User: The target is a Cro/Cl family transcriptional regulator: MTEEQKPLEALSKAIKAAGSPTELARAVGVTPQNIFNWKRRGIPPEKVPAVVRACGGVVQGYELRPDLPELFPAPNKAA

The starting antibody Fv, numbered sequentially along each chain, is: VH: QVQLVQSGAEVKKPGASVKVSCKASGYTFTEYFINWVRQAPGQGLEWMGDIDPENGNTQYDKKFQGRVTMTRDTSISTAYMELSRLRSDDTAVYYCARSPKGVSRKGGLDVWGQGTTVTVSS VL: DIQMTQSPSFLSASVGDRVTITCRASQGIANRLAWYQQKPEKAPKRLIYAASSLDSGVPSRFSGSGSGTEFTLTISSLQPEDFATYYCQQYLFTPWTFGQGTKLEIK

The two are predicted to dock like this:
Amino acid sequence: MTEEQKPLEALSKAIKAAGSPTELARAVGVTPQNIFNWKRRGIPPEKVPAVVRACGGVVQGYELRPDLPELFPAPNKAA
Amino acid sequence: QVQLVQSGAEVKKPGASVKVSCKASGYTFTEYFINWVRQAPGQGLEWMGDIDPENGNTQYDKKFQGRVTMTRDTSISTAYMELSRLRSDDTAVYYCARSPKGVSRKGGLDVWGQGTTVTVSS
Amino acid sequence: DIQMTQSPSFLSASVGDRVTITCRASQGIANRLAWYQQKPEKAPKRLIYAASSLDSGVPSRFSGSGSGTEFTLTISSLQPEDFATYYCQQYLFTPWTFGQGTKLEIK
């Protein structure tokens, strides 16, 4: 799975968990067209927390934007 | 090879509109966003917005929201930027520039047009 | 909106000098920073993307570093063709924003 495919898969999971693009858009405060455009533009970093909340945590920030580990760090394994 | 060629210089009066064209060649037009950036005389660079040529979706800096319209014609690989209700402080060189789609780490503006000078004077 | 602040705004240097230009973002932008060179009456040209990745065809005397909020562009041995204005630009958050520019002049 490529660097571009993993975020798209995470977004699809978030949409499914919210019920639809329309329901996710409502919960995040954007339009369904914004959700569709995110597939090409990436999720704006400032919207990532709202998407995580709207999907009930089915996906996390590090899955939605794995390219931004400084903003959305993956969980550390215990040393 | 990869090239963005813009329309020629424009002189406008306050209140008028200007439409600048940007013709792409040497690559698949719909594979990149087209961005518009302007530069007032002696000043820095200011991003105005972009367009996805595949579907026409746009995003604009709030400073230009309501005055700027970005469009494209995929049949001739050309993007357009129209700025209305021109003021003297809209005098600038207007550039088109492409950027990669997605969350690519190679983002930013890799190819620029030559610029189009727009002068707004009373 | 993210403010990008370059330092210095003007730099006077001699051929052969090592020069460093810094760029500070008002909030973290990860590595989503590009550097551009602009000569008079020309379009900007991207030199560096992703903070440190050199564009194809850009001389190796140019290098970039940094992540987060602090970034640098270094020219290791200044050449006559390097006298230009340099801009940093963040491309993580819309609107994309540029630094105010650094004009590099011959001493």
């Amino acid at each position: 799975m490529t660097e571009e495919q993993k975020p798209l898969e995470a977004l699809s999971k978030a949409i499914k968990a919210a019920g639809s693009p329309t329901e996710l858009a409502r919960a995040v405060g954007v339009t369904p067209q914004n959700i569709f455009n995110w597939k090409r533009r990436g999720i704006p970093p400032e919207k990532v927390p709202a998407v995580v909340r709207a999907c009930g945590g089915v996906v996390q920030g590090y899955e939605l934007r794995p390219d931004l580990p400084e903003l959305f760090p993956a969980p550390n394994k215990a040393a | 090879q990869v090239q963005l060629v813009q329309s020629g210089a424009e002189v406008k009066k306050p209140g008028a509109s200007v439409k600048v064209s940007c013709k792409a060649s040497g690559y698949t037009f719909t594979e990149y966003f087209i961005n518009w950036v302007r530069q007032a005389p002696g000043q820095g660079l200011e991003w105005m917005g972009d367009i996805d040529p595949e579907n026409g979706n746009t995003q604009y800096d709030k400073k230009f929201q309501g005055r700027v319209t970005m469009t494209r014609d995929t049949s001739i690989s050309t993007a357009y930027m129209e700025l209305s209700r021109l003021r003297s402080d809209d005098t600038a060189v207007y550039y088109c520039a492409r950027s990669p789609k997605g969350v690519s780490r190679k983002g930013g503006l890799d190819v620029w047009g030559q610029g189009t000078t727009v002068t707004v004077s009373s | 909106d993210i403010q990008m602040t370059q330092s210095p705004s003007f730099l006077s240097a001699s051929v052969g000098d090592r020069v460093t230009i810094t760029c500070r973002a008002s909030q973290g932008i990860a590595n989503r920073l590009a550097w551009y060179q602009q000569k008079p009456e020309k379009a900007p040209k991207r030199l560096i993307y992703a903070a440190s990745s050199l564009d194809s065809g850009v001389p190796s005397r140019f290098s970039g570093s940094g992540s987060g909020t602090e970034f640098t562009l270094t020219i290791s041995s200044l050449q006559p063709e390097d006298f230009a204005t340099y801009y940093c630009q963040q491309y993580l958050f819309t609107p994309w924003t540029f630094g105010q520019g650094t004009k590099l002049e011959i001493k």

Advisor: All structures and effects here come from computation, not experiment.

User: Heavy-chain Asp50 forms a salt bridge with target Arg41, which heavy-chain Ile51 only grazes. Is serine in place of Asp50, with threonine in place of Ile51, harmful or helpful to the complex?

Advisor: Very harmful, by prediction. No reliable binding arrangement emerges. Losing the charge that pairs with Arg41 is the likely cause, though the two mutations aren't separated.

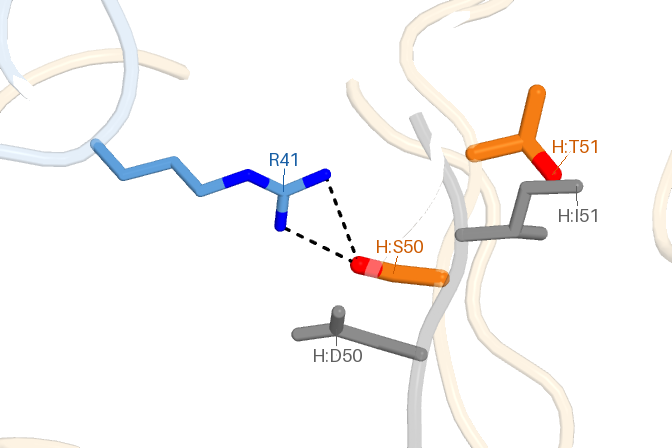
Heavy-chain Ser50 and Thr51 near target Arg41, with old side chains gray, new ones orange and target residues blue. These views use one predicted model apiece and draw its polar contacts as dashes; a bond that most other predictions lack is treated as absent in the text.

User: Heavy-chain Val103 rests against target Arg65 and Asp67, and its backbone hydrogen-bonds to Glu4. Should a mutant with histidine in place of Val103 and glutamate in place of heavy-chain Asp50 bind worse than the starting template?

Advisor: Yes, it should bind far worse, and its placement is uncertain. Glutamate keeps the charge, so its extra length or histidine's bulk may be responsible.

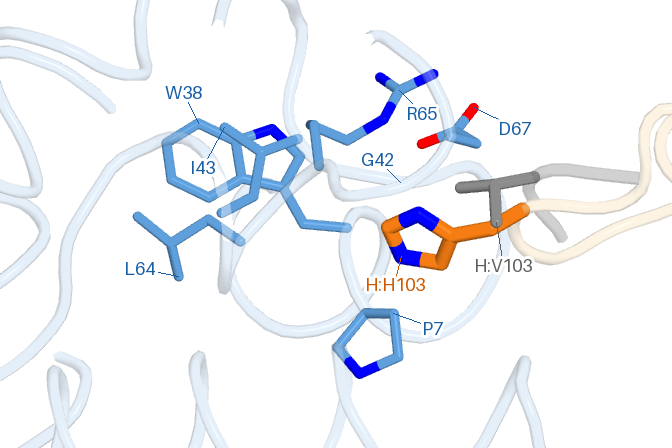
Histidine in place of heavy-chain Val103, near target Gly42, Arg65 and Asp67.

User: Heavy-chain Asn57 hydrogen-bonds to target Asn37 and Arg41, while light-chain Phe93 lies against target Pro45. True or false: threonine in place of Asn57, with glutamate in place of Phe93, loosens predicted binding.

Advisor: True, greatly. There is no dependable structure to inspect, but trading an aromatic ring for a charge beside proline plausibly costs nonpolar contact. Threonine may also contribute.

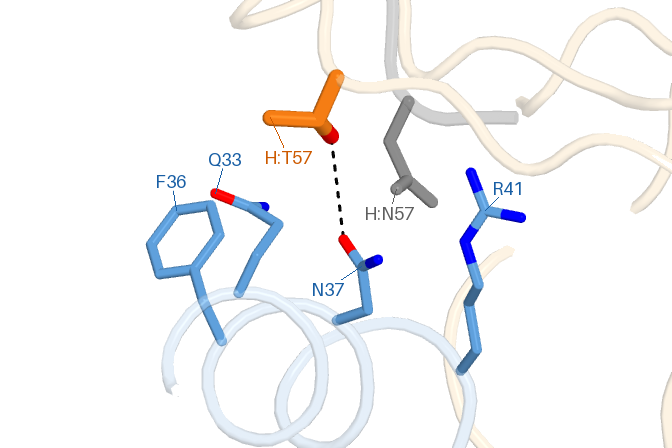
Threonine in place of heavy-chain Asn57, near target Asn37 and Arg41.

User: Light-chain Leu92 nestles against target Pro45 and Leu68. Is phenylalanine in place of Leu92 bad news?

Advisor: Yes, predicted binding suffers badly, leaving no convincing complex. Both residues are hydrophobic, so the larger, rigid ring probably doesn't fit this patch.

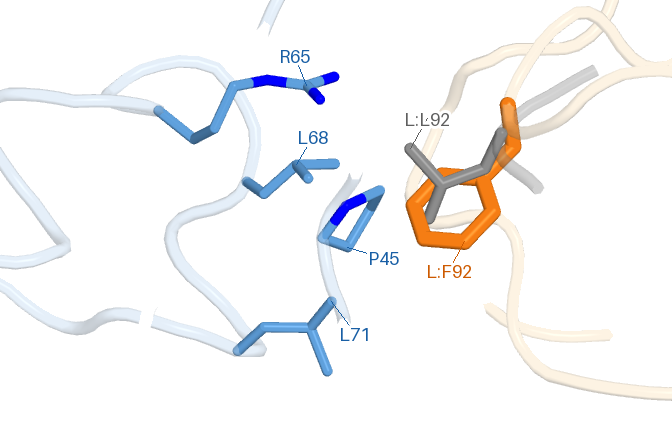
Phenylalanine in place of light-chain Leu92, near target Pro45 and Leu68.

User: Should histidine in place of heavy-chain Asn57, the partner of target Asn37 and Arg41, be avoided?

Advisor: Not necessarily; it is predicted to be neutral. Histidine keeps the hydrogen bonds and adds packing against Arg41, its ring nitrogens apparently standing in for the amide. The template stays unchanged.

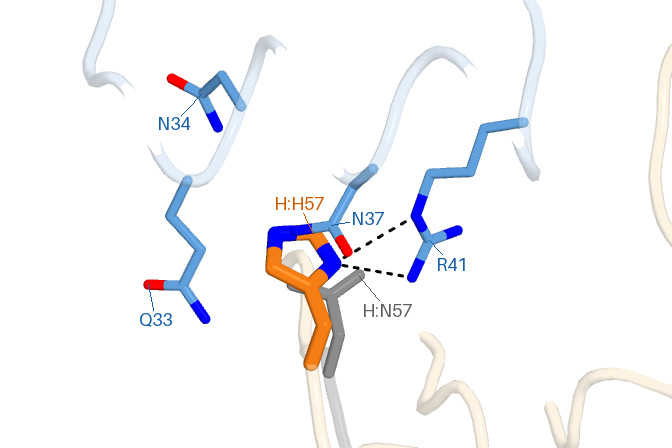
Histidine in place of heavy-chain Asn57, near target Asn37 and Arg41.

User: Light-chain Ile29 has no stable target contact, and light-chain Phe93 meets target Pro45. Is valine in place of Ile29, with tyrosine in place of Phe93, harmful or helpful?

Advisor: Helpful, by prediction, and this becomes the template. Tyrosine keeps a ring against Pro45, valine makes no lasting contact, and heavy-chain Phe33 loses its packing against target Arg40. These contacts don't explain the gain or assign it to either mutation.

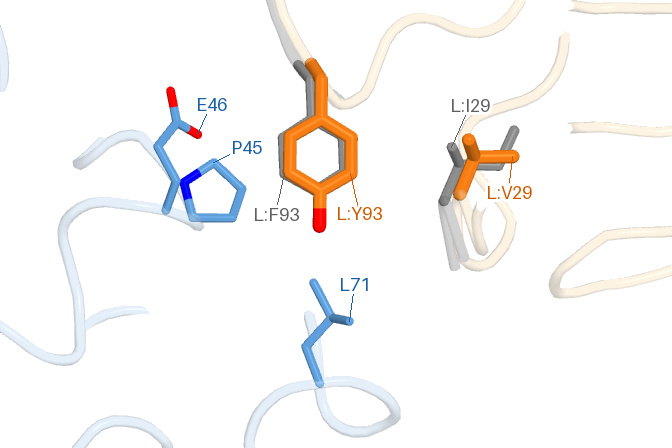
Light-chain Tyr93 and Val29, with target Pro45, Glu46 and Leu71.

User: Heavy-chain Phe33 leans on target Arg41, which pairs with heavy-chain Asp50. Should the mutant with glutamate in place of Phe33 and tryptophan in place of Asp50 bind worse than the template?

Advisor: Yes, it should bind much worse, and no trustworthy arrangement appears. Arg41 presumably loses both its aromatic neighbor and a well-placed acid, which the new glutamate seems unable to replace.

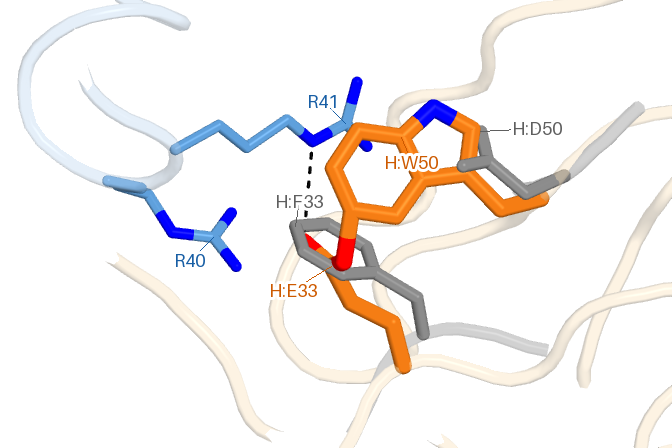
Heavy-chain Glu33 and Trp50, near target Arg40 and Arg41.

User: Heavy-chain Val103 touches target Arg65 and Asp67, and light-chain Tyr93 covers target Pro45. True or false: glutamate in place of Val103, with glycine in place of Tyr93, weakens predicted binding.

Advisor: True, severely. The mutant can't be placed reliably. Glycine removes the ring, and glutamate may be repelled by target Glu4 and Asp67; either could be responsible.

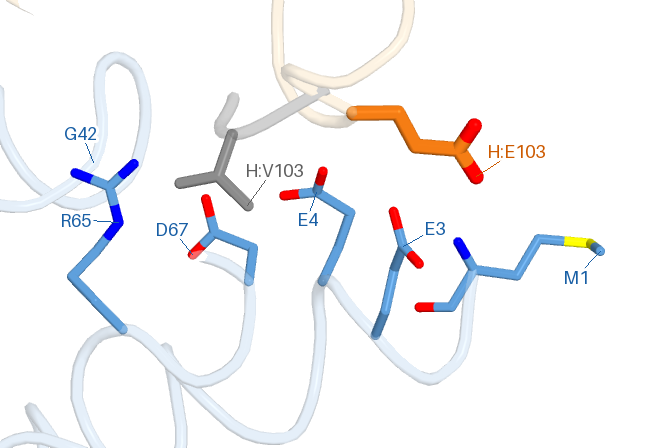
Glutamate in place of heavy-chain Val103, overlaid on the template's pose near target Glu4, Arg65 and Asp67.

User: Heavy-chain Lys101 sits close to target Arg40, another positive charge. Is serine in place of Lys101 bad news?

Advisor: No, good news: predicted binding rises, and this becomes the template. Serine hydrogen-bonds to Arg40's backbone, and heavy-chain Thr30 and Phe33 gain contact with that arginine, although heavy-chain Glu54 loses its salt bridge to it. Relieved repulsion and the new hydrogen bond probably outweigh the losses.

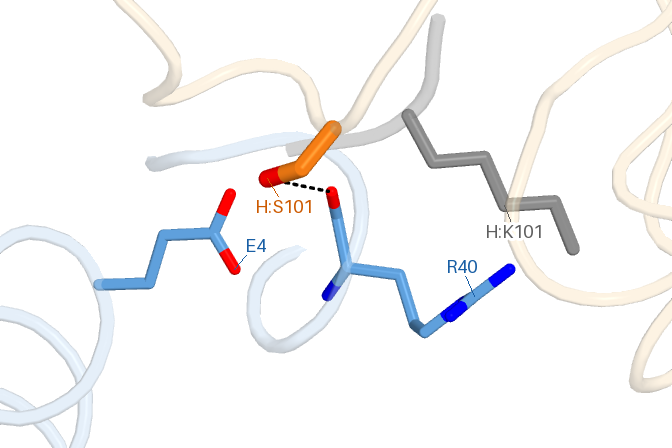
Serine in place of heavy-chain Lys101, near target Glu4 and Arg40.

User: Heavy-chain Phe33 now contacts target Arg40 and Arg41, while heavy-chain Ser104 brushes target Glu3 and Glu4. Should leucine in place of Phe33, with threonine in place of Ser104, be avoided?

Advisor: Yes, predicted binding drops. Leucine reaches only Arg41, and threonine just skims target Asp67. A broad ring may span both arginines better, though leucine's effect isn't isolated.

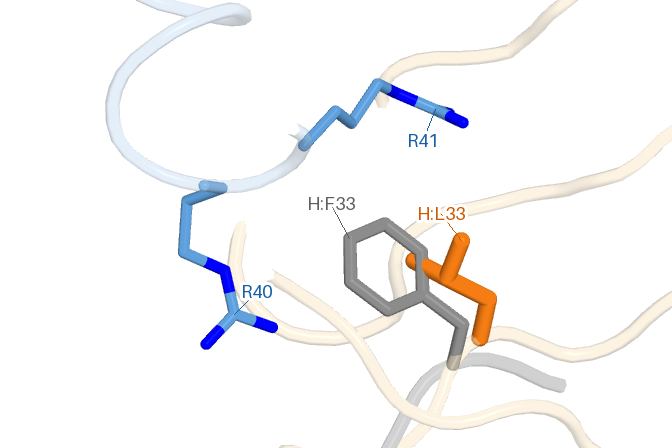
Leucine in place of heavy-chain Phe33, near target Arg40 and Arg41.

User: Is aspartate in place of heavy-chain Phe33, against those same arginines, harmful or helpful?

Advisor: It is predicted to be very harmful. Aspartate forms a salt bridge with target Arg41, but the ring's packing disappears, as does a hydrogen bond from heavy-chain Asn57 to Arg41. Surface coverage seems to matter more here than opposite charge.

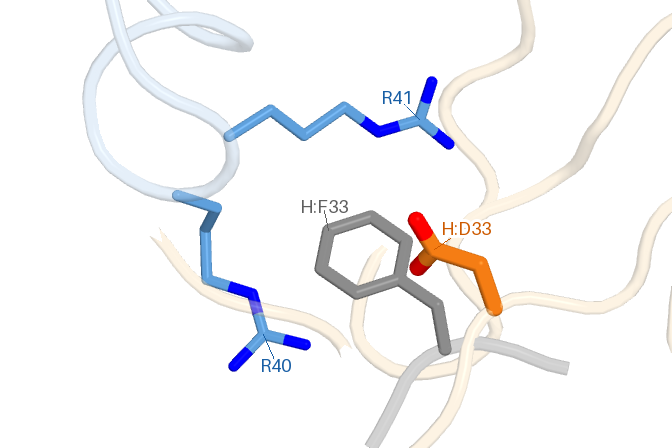
Aspartate in place of heavy-chain Phe33, near target Arg40 and Arg41.

User: Heavy-chain Asp50 pairs with target Arg41, and heavy-chain Ser104 scarcely reaches target Glu3 and Glu4. Should the mutant with glutamate in place of Asp50 and leucine in place of Ser104 bind worse?

Advisor: Yes, it should bind worse than the template. The salt bridge survives, and leucine lies against target Glu3, Glu4, Pro66 and Asp67. However, Arg41 loses a hydrogen bond from heavy-chain Asn57 and packing from heavy-chain Gln59. The longer acid may disturb that network, or leucine may shift its own loop.

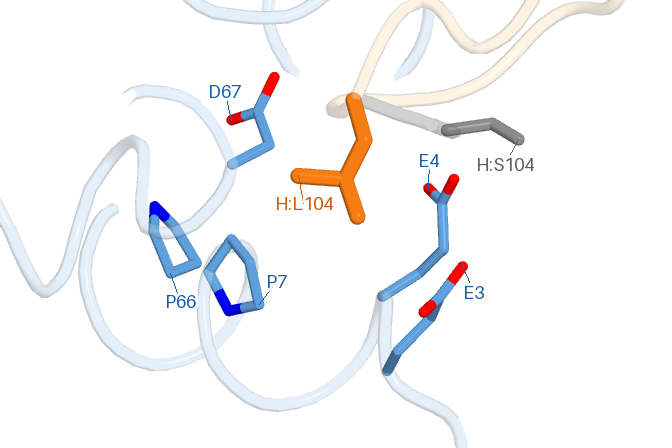
Leucine in place of heavy-chain Ser104, near target Glu3, Glu4, Pro66 and Asp67.

User: Heavy-chain Glu54 rests on target Arg40, and heavy-chain Arg105 grazes target Glu3 and Asp67. True or false: aspartate in place of Glu54, with glycine in place of Arg105, loosens predicted binding.

Advisor: False; computed binding is roughly equal, and the template stays. Aspartate still touches Arg40, while glycine makes no stable contact, suggesting that little of value is lost.

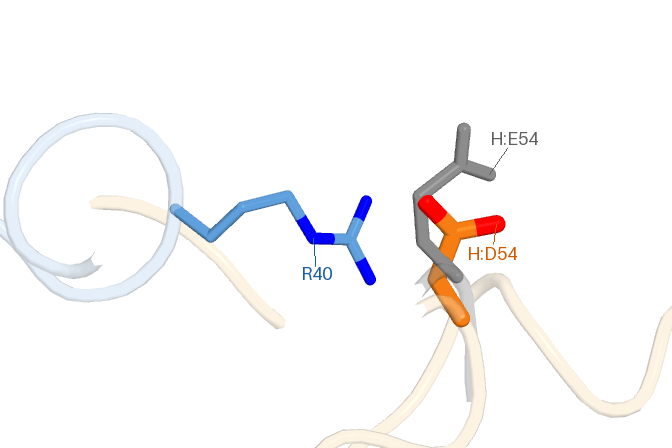
Aspartate in place of heavy-chain Glu54, near target Arg40.

User: Is tryptophan in place of heavy-chain Asp50, target Arg41's salt-bridge partner, bad news on its own?

Advisor: Yes, predicted binding suffers greatly, with no credible complex. A bulky, uncharged ring cannot form the salt bridge and probably crowds the arginine.

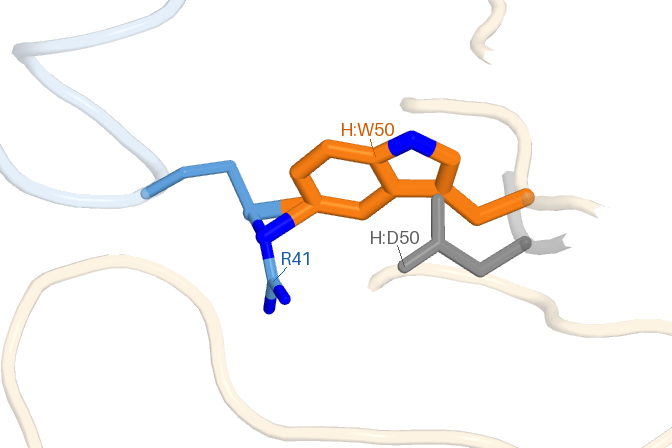
Tryptophan in place of heavy-chain Asp50, near target Arg41.

User: Heavy-chain Asn57 hydrogen-bonds to target Asn37 and Arg41, whereas light-chain Asp55 has no lasting target contact. Should serine in place of Asn57, with alanine in place of Asp55, be avoided?

Advisor: No, the pair greatly boosts predicted binding and joins the template. Serine releases Asn37 but still hydrogen-bonds to Arg41; alanine makes no stable contact. Heavy-chain Asp52 gains packing against target Arg40, and heavy-chain Val103 gains contacts with target Glu4 and Gly42, while some contacts with target Arg65 and Asp67 disappear. The smaller serine may let the loops settle differently, but neither mutation can take sole credit.

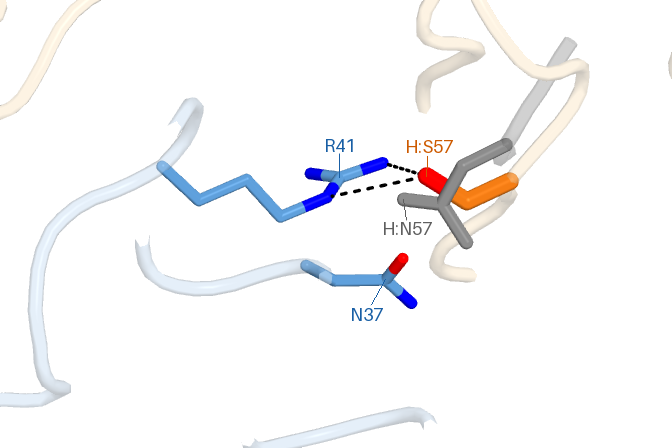
Serine in place of heavy-chain Asn57, near target Asn37 and Arg41.

User: Which design ranks highest overall?

Advisor: The one combining heavy-chain Ser57 and Ser101 with light-chain Val29, Ala55 and Tyr93, predicted to bind far better than the start: VH: QVQLVQSGAEVKKPGASVKVSCKASGYTFTEYFINWVRQAPGQGLEWMGDIDPENGSTQYDKKFQGRVTMTRDTSISTAYMELSRLRSDDTAVYYCARSPSGVSRKGGLDVWGQGTTVTVSS VL: DIQMTQSPSFLSASVGDRVTITCRASQGVANRLAWYQQKPEKAPKRLIYAASSLASGVPSRFSGSGSGTEFTLTISSLQPEDFATYYCQQYLYTPWTFGQGTKLEIK

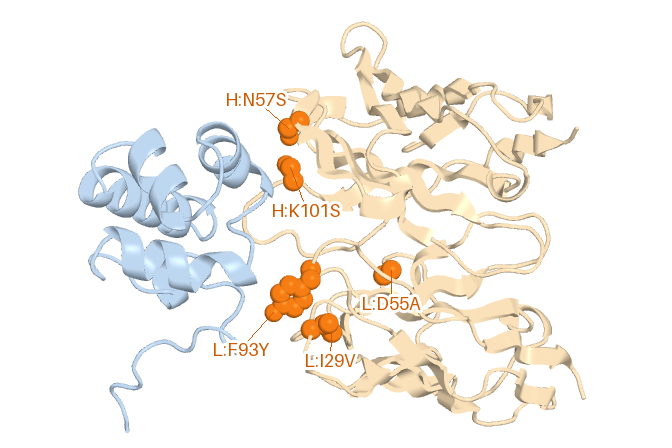
The whole final complex, with the target pale blue, the binder pale orange and side chains that differ from the start as orange spheres.

User: What does this target want from a binder?

Advisor: The predictions favor surrounding target Arg40 and Arg41 with heavy-chain residues: aspartates at 50 and 52 for salt bridges, phenylalanine at 33 for packing, and a hydrogen-bonding residue at 57, serine in the best design. At heavy-chain 101, they prefer small, uncharged serine to lysine.

Around that core, they favor light-chain Leu92 and an aromatic residue at light-chain 93 against target Pro45. The best design also keeps light-chain Arg32 paired with target Asp67, and compact heavy-chain Val103, whose replacements appear only in double mutants.

They argue against replacing heavy-chain Asp50, trading the heavy-chain Phe33 ring for an acid, or putting a bulky ring at light-chain 92.